# Designing a nanobody against an ester cyclase

Target, an ester cyclase from Alphaproteobacteria: MSAETNRQLVETFFNVMWNSWSEEAMREILAADIDFRGSIGLHVTGHDGFRGYMQTIRDAFPDFHNRIDDIIATDDRAVARLTYSGTHQGELLGHAPTGRRIEYAGVALFTMTADRISKVWVLGDLWGLMQQISDGE

Starting nanobody (VHH), numbered sequentially along its chain: QVQLQESGGGLVQAGGSLRLSCAASAAIDDLLFVGWYRQAPGKERAAAAAAFWDGTSHAADSVKGRFTISRDNAKNTVYLQMNSLKPEDTAVYYCAALGDSVTLPMYWGQGTQVTVSS

The predicted pose of the binder on its target:
């Protein structure tokens, strides 16, 4: 797989699948056995698991947005640096909706297998998110 | 299902120290996070400190440098060391944990009162 093709997969992952909530893009770009750990730390597998994770995020942040700040891609791996944003309108991580605008950073590590994304590992600023979705200290 | 039991709360003079403990009924290194929330009079419950699945830990700015979270995975126990206590630290302190599945709820302890007298 070329680095350019893998960069395009990562761009589709965020800009189409996530930012437009596209089930079609998910089925096209993710391996059937996708191994995914997301920015809020939760781990899911497969398309059904991933769909559940997306729904959890969508319920909490209907306007959730992934801004790609950088991408580095190789023939079989990629890394993206992200700024996530949204409006806290549903329960997340045990916290009732606050109506607050949130913004947090993350880094996503991608593995590609057979022209599909087979693994994603995200380390997100979970503490920073938790401080924004609760009353301040 | 995870059960959490806090201990170590009480009355302390300003400048003093307390150590809170939270015993979990499940392995704490299998959880997304485990930590401490507090609810001061007239305020909503807010996260004071947490230890996360990735091995990191954090404390809120209002208590940073004074509160330290630590854990003993062999004992499934999380500690909150509270130093240089101030009257504004008076609150009910709750141990909290979250599982690593989108379907698992946040688990809460019963709470332990910490009262800091001036």
């Amino acid at each position: 797989m070329s680095a350019e093709t893998n960069r395009q997969l990562v761009e589709t992952f965020f800009n189409v699948m996530w930012n437009s909530w596209s089930e079609e893009a998910m089925r096209e770009i993710l391996a059937a056995d996708i191994d995914f750990r997301g920015s809020i730390g939760l781990h899911v597998t497969g398309h059904d698991g991933f769909r559940g994770y997306m729904q959890t995020i969508r319920d909490a942040f209907p306007d959730f947005h992934n801004r790609i700040d950088d991408i580095i891609a190789t023939d079989d791996r990629a890394v993206a640096r992200l700024t996530y944003s949204g409006t806290h309108q549903g329960e997340l991580l045990g916290h009732a909706p606050t109506g607050r605008r949130i913004e947090y950073a993350g880094v996503a590590l991608f593995t590609m297998t057979a022209d599909r994304i087979s693994k994603v590992w995200v380390l997100g600023d979970l503490w920073g998110l938790m401080q924004q979705i609760s009353d301040g200290e | 299902q995870v059960q959490l039991q806090e201990s170590g709360g009480g009355l302390v003079q300003a400048g003093g120290s307390l150590r809170l403990s939270c015993a979990a009924s499940a392995a704490i290194d299998d959880l997304l996070f485990v930590g401490w929330y507090r609810q001061a009079p007239g305020k909503e419950r807010a996260a004071a400190a947490a230890a996360f699945w990735d091995g990191t830990s954090h404390a809120a700015d209002s208590v940073k440098g004074r509160f330290t979270i630590s854990r003993d995975n062999a004992k499934n126990t999380v500690y909150l060391q509270m130093n240089s206590l101030k009257p504004e630290d008076t609150a009910v302190y709750y141990c909290a944990a979250l599982g690593d599945s989108v379907t698992l709820p946040m688990y809460w302890g019963q709470g332990t009162q910490v009262t800091v007298s001036s």

All structures and binding effects described here are computed predictions, not measurements.

## 1. L32M+F52M

The candidate L32M+F52M ranks far lower than the starting design, which remains the template, the best design so far. In the template, CDR1 residue L32 rests against target G41 and L42, while CDR2 residue F52 lies against L126, W127 and M130 on a target helix. The candidate has no reliable bound model. Methionine is hydrophobic but flexible and unbranched, so shape may matter at either site.

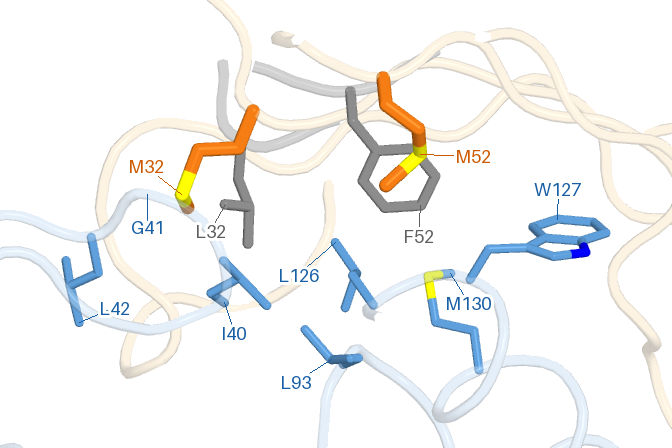
L32M+F52M beside target I40, G41, L42, L93, L126, W127 and M130, with old side chains gray, new ones orange and target residues blue. Throughout, dashed lines are the polar contacts of just the one model drawn; only those that persist from model to model count as bonds in the text.

## 2. F52G+S101G

F52G+S101G is predicted to weaken binding greatly. Glycine removes the ring that covers target L126, W127 and M130, whereas CDR3 residue S101 has only a glancing contact with target L42 to lose. The missing ring is the likelier cause, though both glycines could loosen their loops, and the candidate cannot be placed confidently on the target.

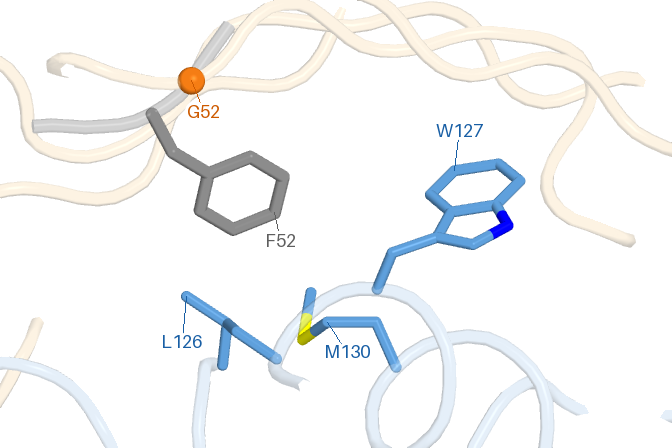
F52G beside target L126, W127 and M130.

## 3. D100N+P105K

With D100N+P105K, both in CDR3, computed binding is about unchanged, and the template stays. Binder D100 grazes target L42 and H43, and the neutral N100 grazes only L42. Neither proline nor lysine at position 105 contacts the target consistently. Nearby, binder V102 gains a backbone hydrogen bond to target T56, and binder L104 settles against target I40 and T56. The contacts do not explain why these additions bring no benefit.

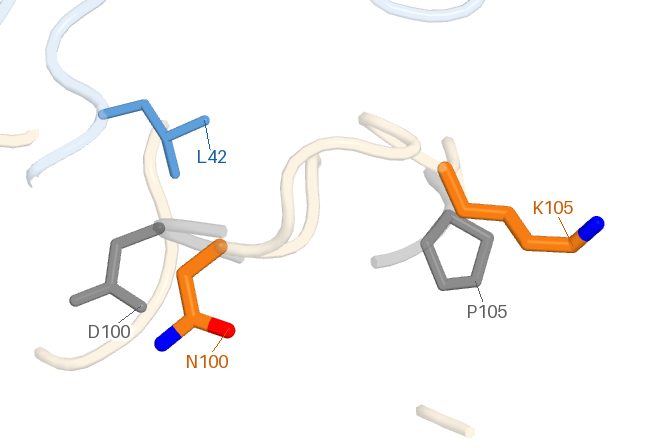
D100N+P105K shown with target L42.

## 4. L32K+V102M

L32K+V102M is predicted to diminish binding sharply. In the template, L32 and CDR3 residue V102 both lean on L42, a hydrophobic residue on a target strand. Lysine would bring a charge to this patch, and methionine needs more room than valine. Either could disturb the fit, but there is no dependable model to tell which.

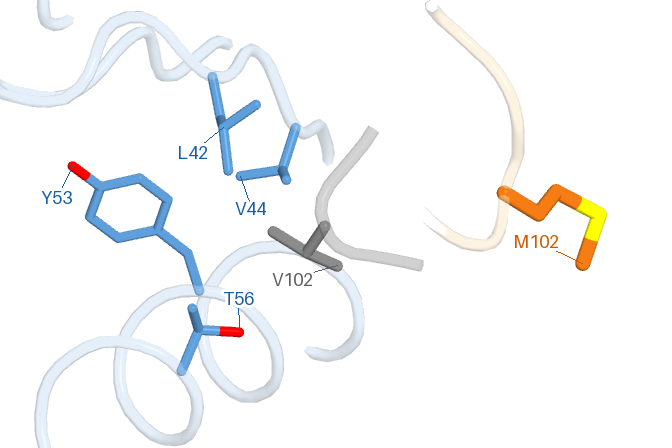
V102M overlaid on the template's pose, near target L42, V44, Y53 and T56.

## 5. F33L+V102E

For F33L+V102E, computed binding goes down steeply. CDR1 residue F33 sits against target M130, a favorable pairing of an aromatic ring with methionine that leucine may not reproduce. Glutamate at 102 would put a negative charge where valine meets target L42. With the candidate's placement uncertain, both explanations remain inferences.

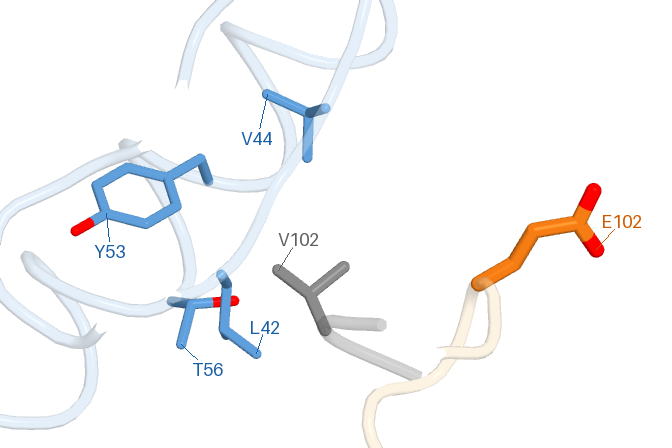
V102E superimposed on the template's pose, with target L42, V44, Y53 and T56.

## 6. F33E+H58D

F33E+H58D ranks much lower than the template. Both replacements exchange a ring for a carboxylate along the same target helix, where binder F33 meets target M130 and CDR2 residue H58 meets target W127. No convincing complex emerges. These largely nonpolar partners would probably offer little compensation for drawing a charged group out of water.

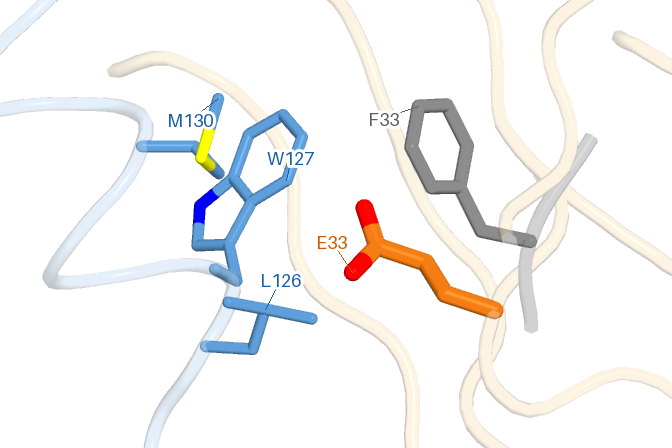
F33E next to target L126, W127 and M130.

## 7. T56A+H58Y

The CDR2 pair T56A+H58Y is predicted to weaken binding substantially. Binder T56 has no persistent target contact, although it may help shape the loop. Tyrosine is larger than histidine and could crowd target W127 from position 58. The modelled complex is too uncertain to confirm a clash or to rule out an effect of the alanine.

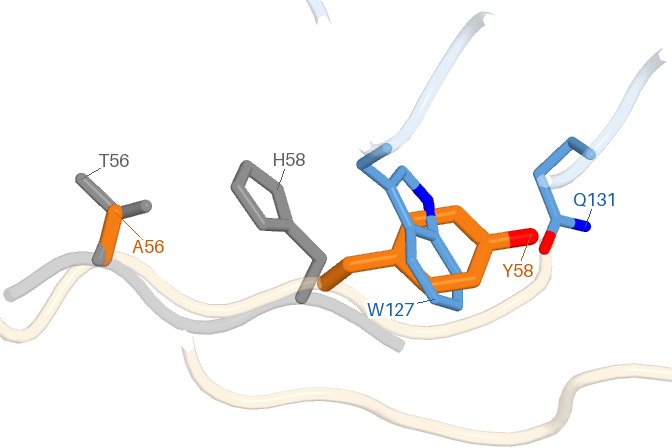
T56A+H58Y laid over the template's pose, with target W127 and Q131.

## 8. F52Y+A59V

With F52Y+A59V, computed binding goes down by a wide margin. Tyrosine adds a hydroxyl to the ring facing target L126, W127 and M130, and valine enlarges a CDR2 residue that only brushes target W127. These modest additions leave no trustworthy bound arrangement, which suggests little tolerance for extra bulk or polarity at one or both positions.

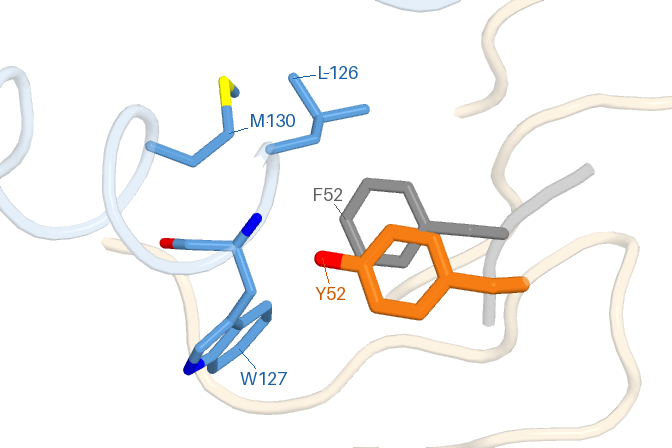
F52Y alongside target L126, W127 and M130.

## 9. H58I+D100G

H58I+D100G is predicted to diminish binding severely. Isoleucine branches close to the backbone and may sit poorly where histidine meets target W127. Glycine removes a side chain that lightly touches target L42 and H43, and may make CDR3 more mobile. The prediction settles on no clear placement, so the new contacts are unknown.

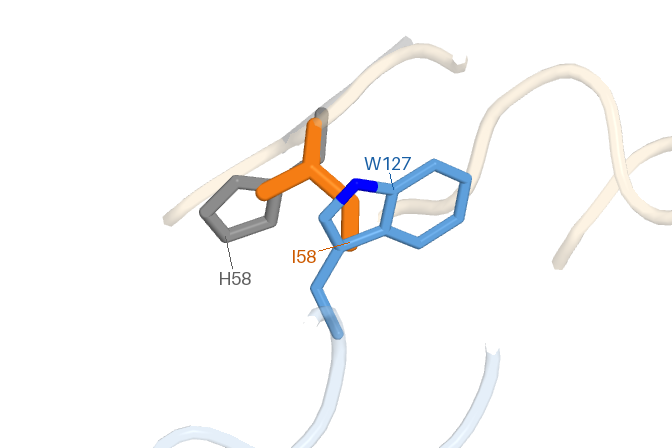
H58I overlaid on the template's pose, beside target W127.

## 10. L98I+D100R

The CDR3 candidate L98I+D100R ranks far below the template. Binder L98 makes a hydrophobic contact with L93 in a target loop, and shifting its branch point could spoil that fit. Arginine reverses the charge at 100 and adds considerable length near target L42 and H43. No reliable complex is predicted, and the two effects cannot be separated.

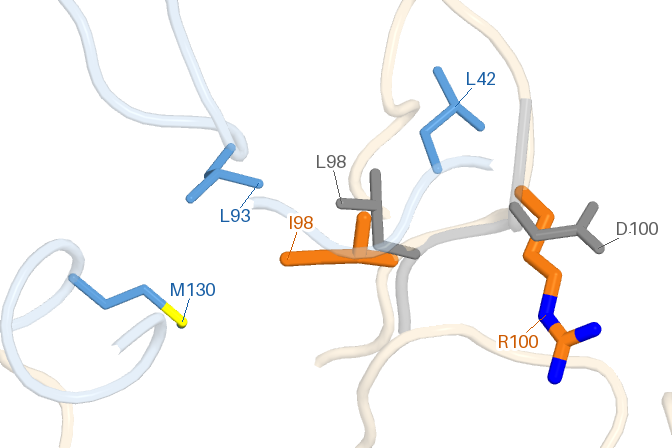
L98I+D100R with target L42, L93 and M130.

## 11. F33T+A59I

F33T+A59I is predicted to weaken binding greatly. Threonine is probably too short to replace the ring of binder F33 against target M130, while isoleucine adds bulk where alanine skims target W127. As with the earlier replacements at 33 and 59, the binder's position becomes uncertain, though neither site has been changed alone.

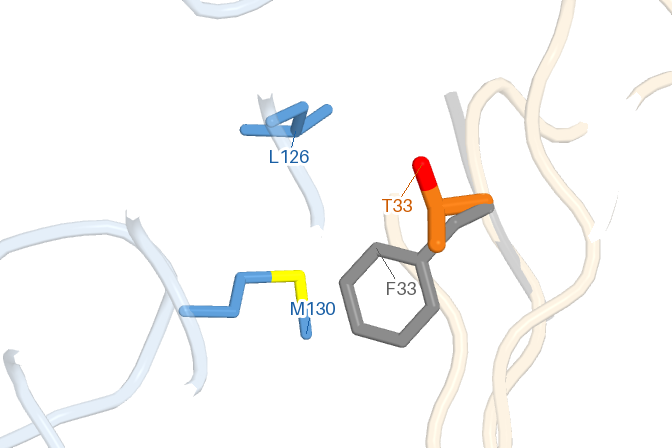
F33T superimposed on the template's pose, near target L126 and M130.

## 12. H58N+D100N

H58N+D100N is predicted to boost binding greatly, and this candidate becomes the template. The compact, neutral N58 keeps the contact with target W127. N100 forms a hydrogen bond to the backbone of target H43, a residue that aspartate only grazes. Unlike a carboxylate, an amide can donate as well as accept hydrogen bonds, which may suit this strand.

Elsewhere, binder V102 gains contact with target G52 and a backbone hydrogen bond to target T56, and binder L104 reaches target I40. Framework residue Y37 loses its hydrogen bond to target H95. Candidate 3 also carries D100N, without the H43 bond or a better rank, so the gain may come from N58 or the combination, or P105K may have masked a benefit there.

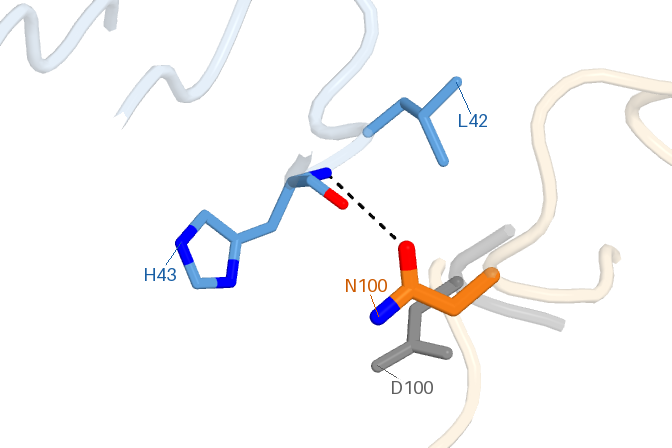
D100N beside target L42 and H43.

## 13. N100M+M106Y

N100M+M106Y ranks far lower than the new template. Methionine cannot reproduce the amide's hydrogen bond to the backbone of target H43. Further along CDR3, M106 lies against target loop residues L93 and G94, where a rigid tyrosine ring may fit less easily. Either could explain why the candidate lacks a credible bound model.

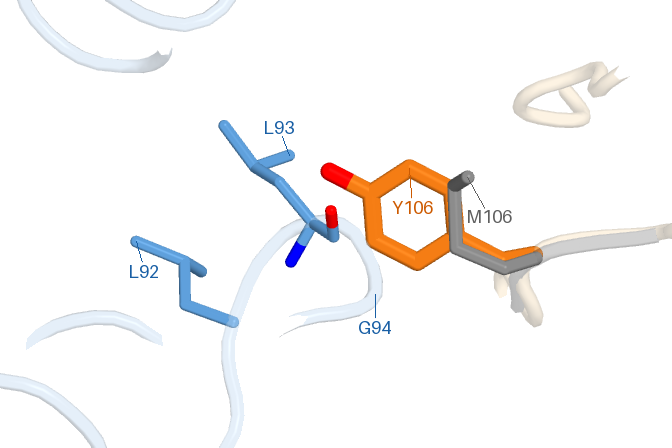
M106Y laid over the template's pose, with target L92, L93 and G94.

## 14. S101T+V102L

With S101T+V102L, computed binding goes down, and the template is kept. T101, like serine, only brushes target L42. The longer L102 touches target helix residues G52 and Y53, but gives up valine's contact with target L42 and its backbone hydrogen bond to target T56.

Binder L104 also loses target I40 and T56, and binder M106 loses target L93, although binder Y37 regains its hydrogen bond to target H95. Together these changes suggest a less well seated CDR3, which either replacement could cause.

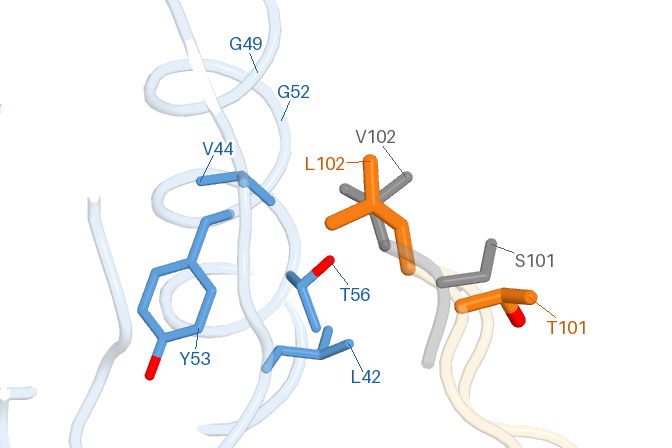
S101T+V102L with target L42, V44, G49, G52, Y53 and T56.

## 15. N58Y+V102S

N58Y+V102S is predicted to diminish binding sharply. As in candidate 7, tyrosine at 58 may be too bulky beside target W127. Serine keeps the backbone groups at 102 but removes the nonpolar surface that valine presents to target L42 and G52. The predicted complex is too doubtful to show which matters more.

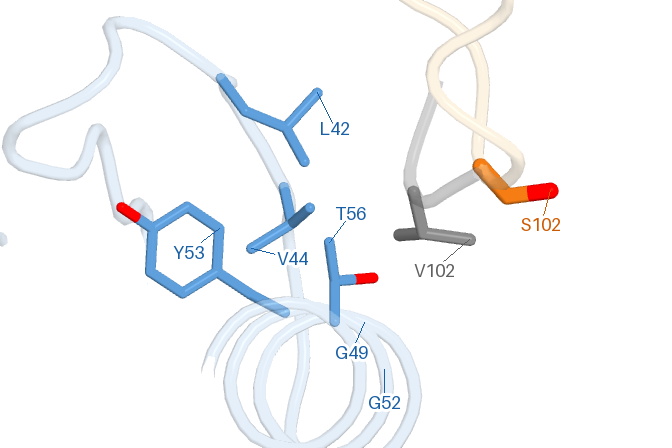
V102S overlaid on the template's pose, near target L42, V44, G49, G52, Y53 and T56.

## 16. L32I+V102L

L32I+V102L is predicted to strengthen binding, and both replacements join N58 and N100 in the template. I32 retains the contacts with target G41 and L42. L102 leaves target L42 but stays against target G52 and, unlike in candidate 14, keeps the backbone hydrogen bond to target T56. Binder N100 now rests on target L42 and binder Y37 recovers its bond to target H95, while binder M106 loses target L93.

Because V102L ranks lower with S101T and higher with L32I, the accompanying replacement appears to matter. Leucine at 102 can be accommodated, but is not shown to help by itself.

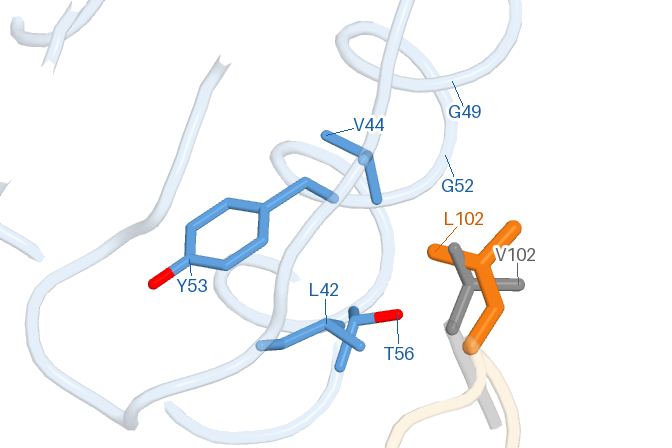
V102L among target L42, V44, G49, G52, Y53 and T56.

## 17. F52R+L102T

For F52R+L102T, computed binding goes down steeply. Arginine would place a charge against target L126, W127 and M130, and threonine offers less nonpolar surface to target G52. Like every other candidate that replaces binder F52, this one has no dependable bound model, which points toward the ring's importance without isolating it.

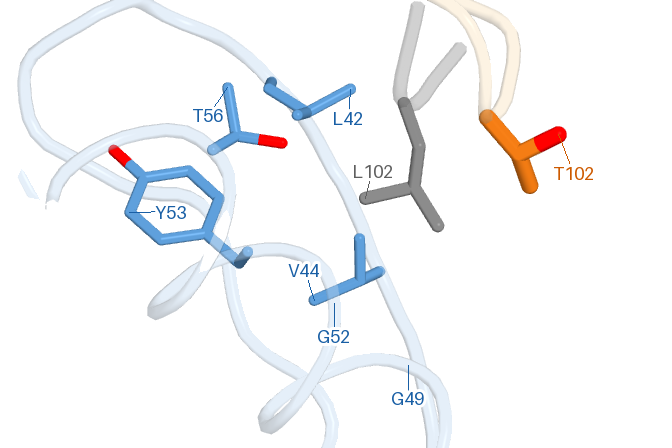
L102T superimposed on the template's pose, with target L42, V44, G49, G52, Y53 and T56.

## The resulting design

Candidate 16 is the best overall. It carries L32I+H58N+D100N+V102L, ranks far higher than the starting design and has a confidently predicted interface.

Its sequence: QVQLQESGGGLVQAGGSLRLSCAASAAIDDLIFVGWYRQAPGKERAAAAAAFWDGTSNAADSVKGRFTISRDNAKNTVYLQMNSLKPEDTAVYYCAALGNSLTLPMYWGQGTQVTVSS

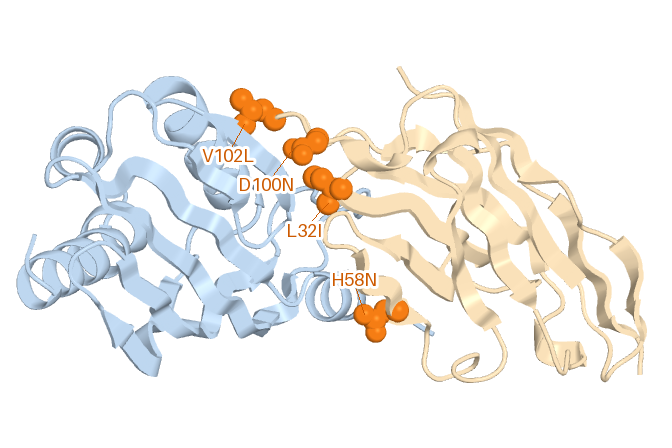
The whole final complex, with the target pale blue, the binder pale orange and the side chains that differ from the start as orange spheres.

## What the predictions favor

At the target helix bearing L126, W127 and M130, the predictions favor keeping phenylalanine at binder positions 33 and 52, with a compact, neutral asparagine at 58 and a small alanine at 59. Along the target strand from G41 to H43, they favor a branched hydrophobic residue at binder position 32 and an amide at 100 that can bond to the backbone. Binder position 102 suits valine or leucine, lying against target G52 with a backbone hydrogen bond to target T56.

Unchanged residues complete the modelled interface. Binder L98 and M106 cover target L93 and G94, and binder L104 meets target L42 and T56. Binder W53 lies against target R37, G41 and W121. In the framework, Y37 bonds to target H95, and R38 forms a salt bridge with target E137.

The predictions argue against charges at binder positions 32, 33, 52 and 102, small polar residues at 33 or 102, tyrosine, isoleucine or aspartate at 58, and added bulk at 59. Even tyrosine in place of F52 looks risky. Since every candidate changes two residues, these preferences are inferred from pairs. Overall, they favor closely fitted nonpolar contacts, supported by neutral side chains and hydrogen bonds involving the backbone.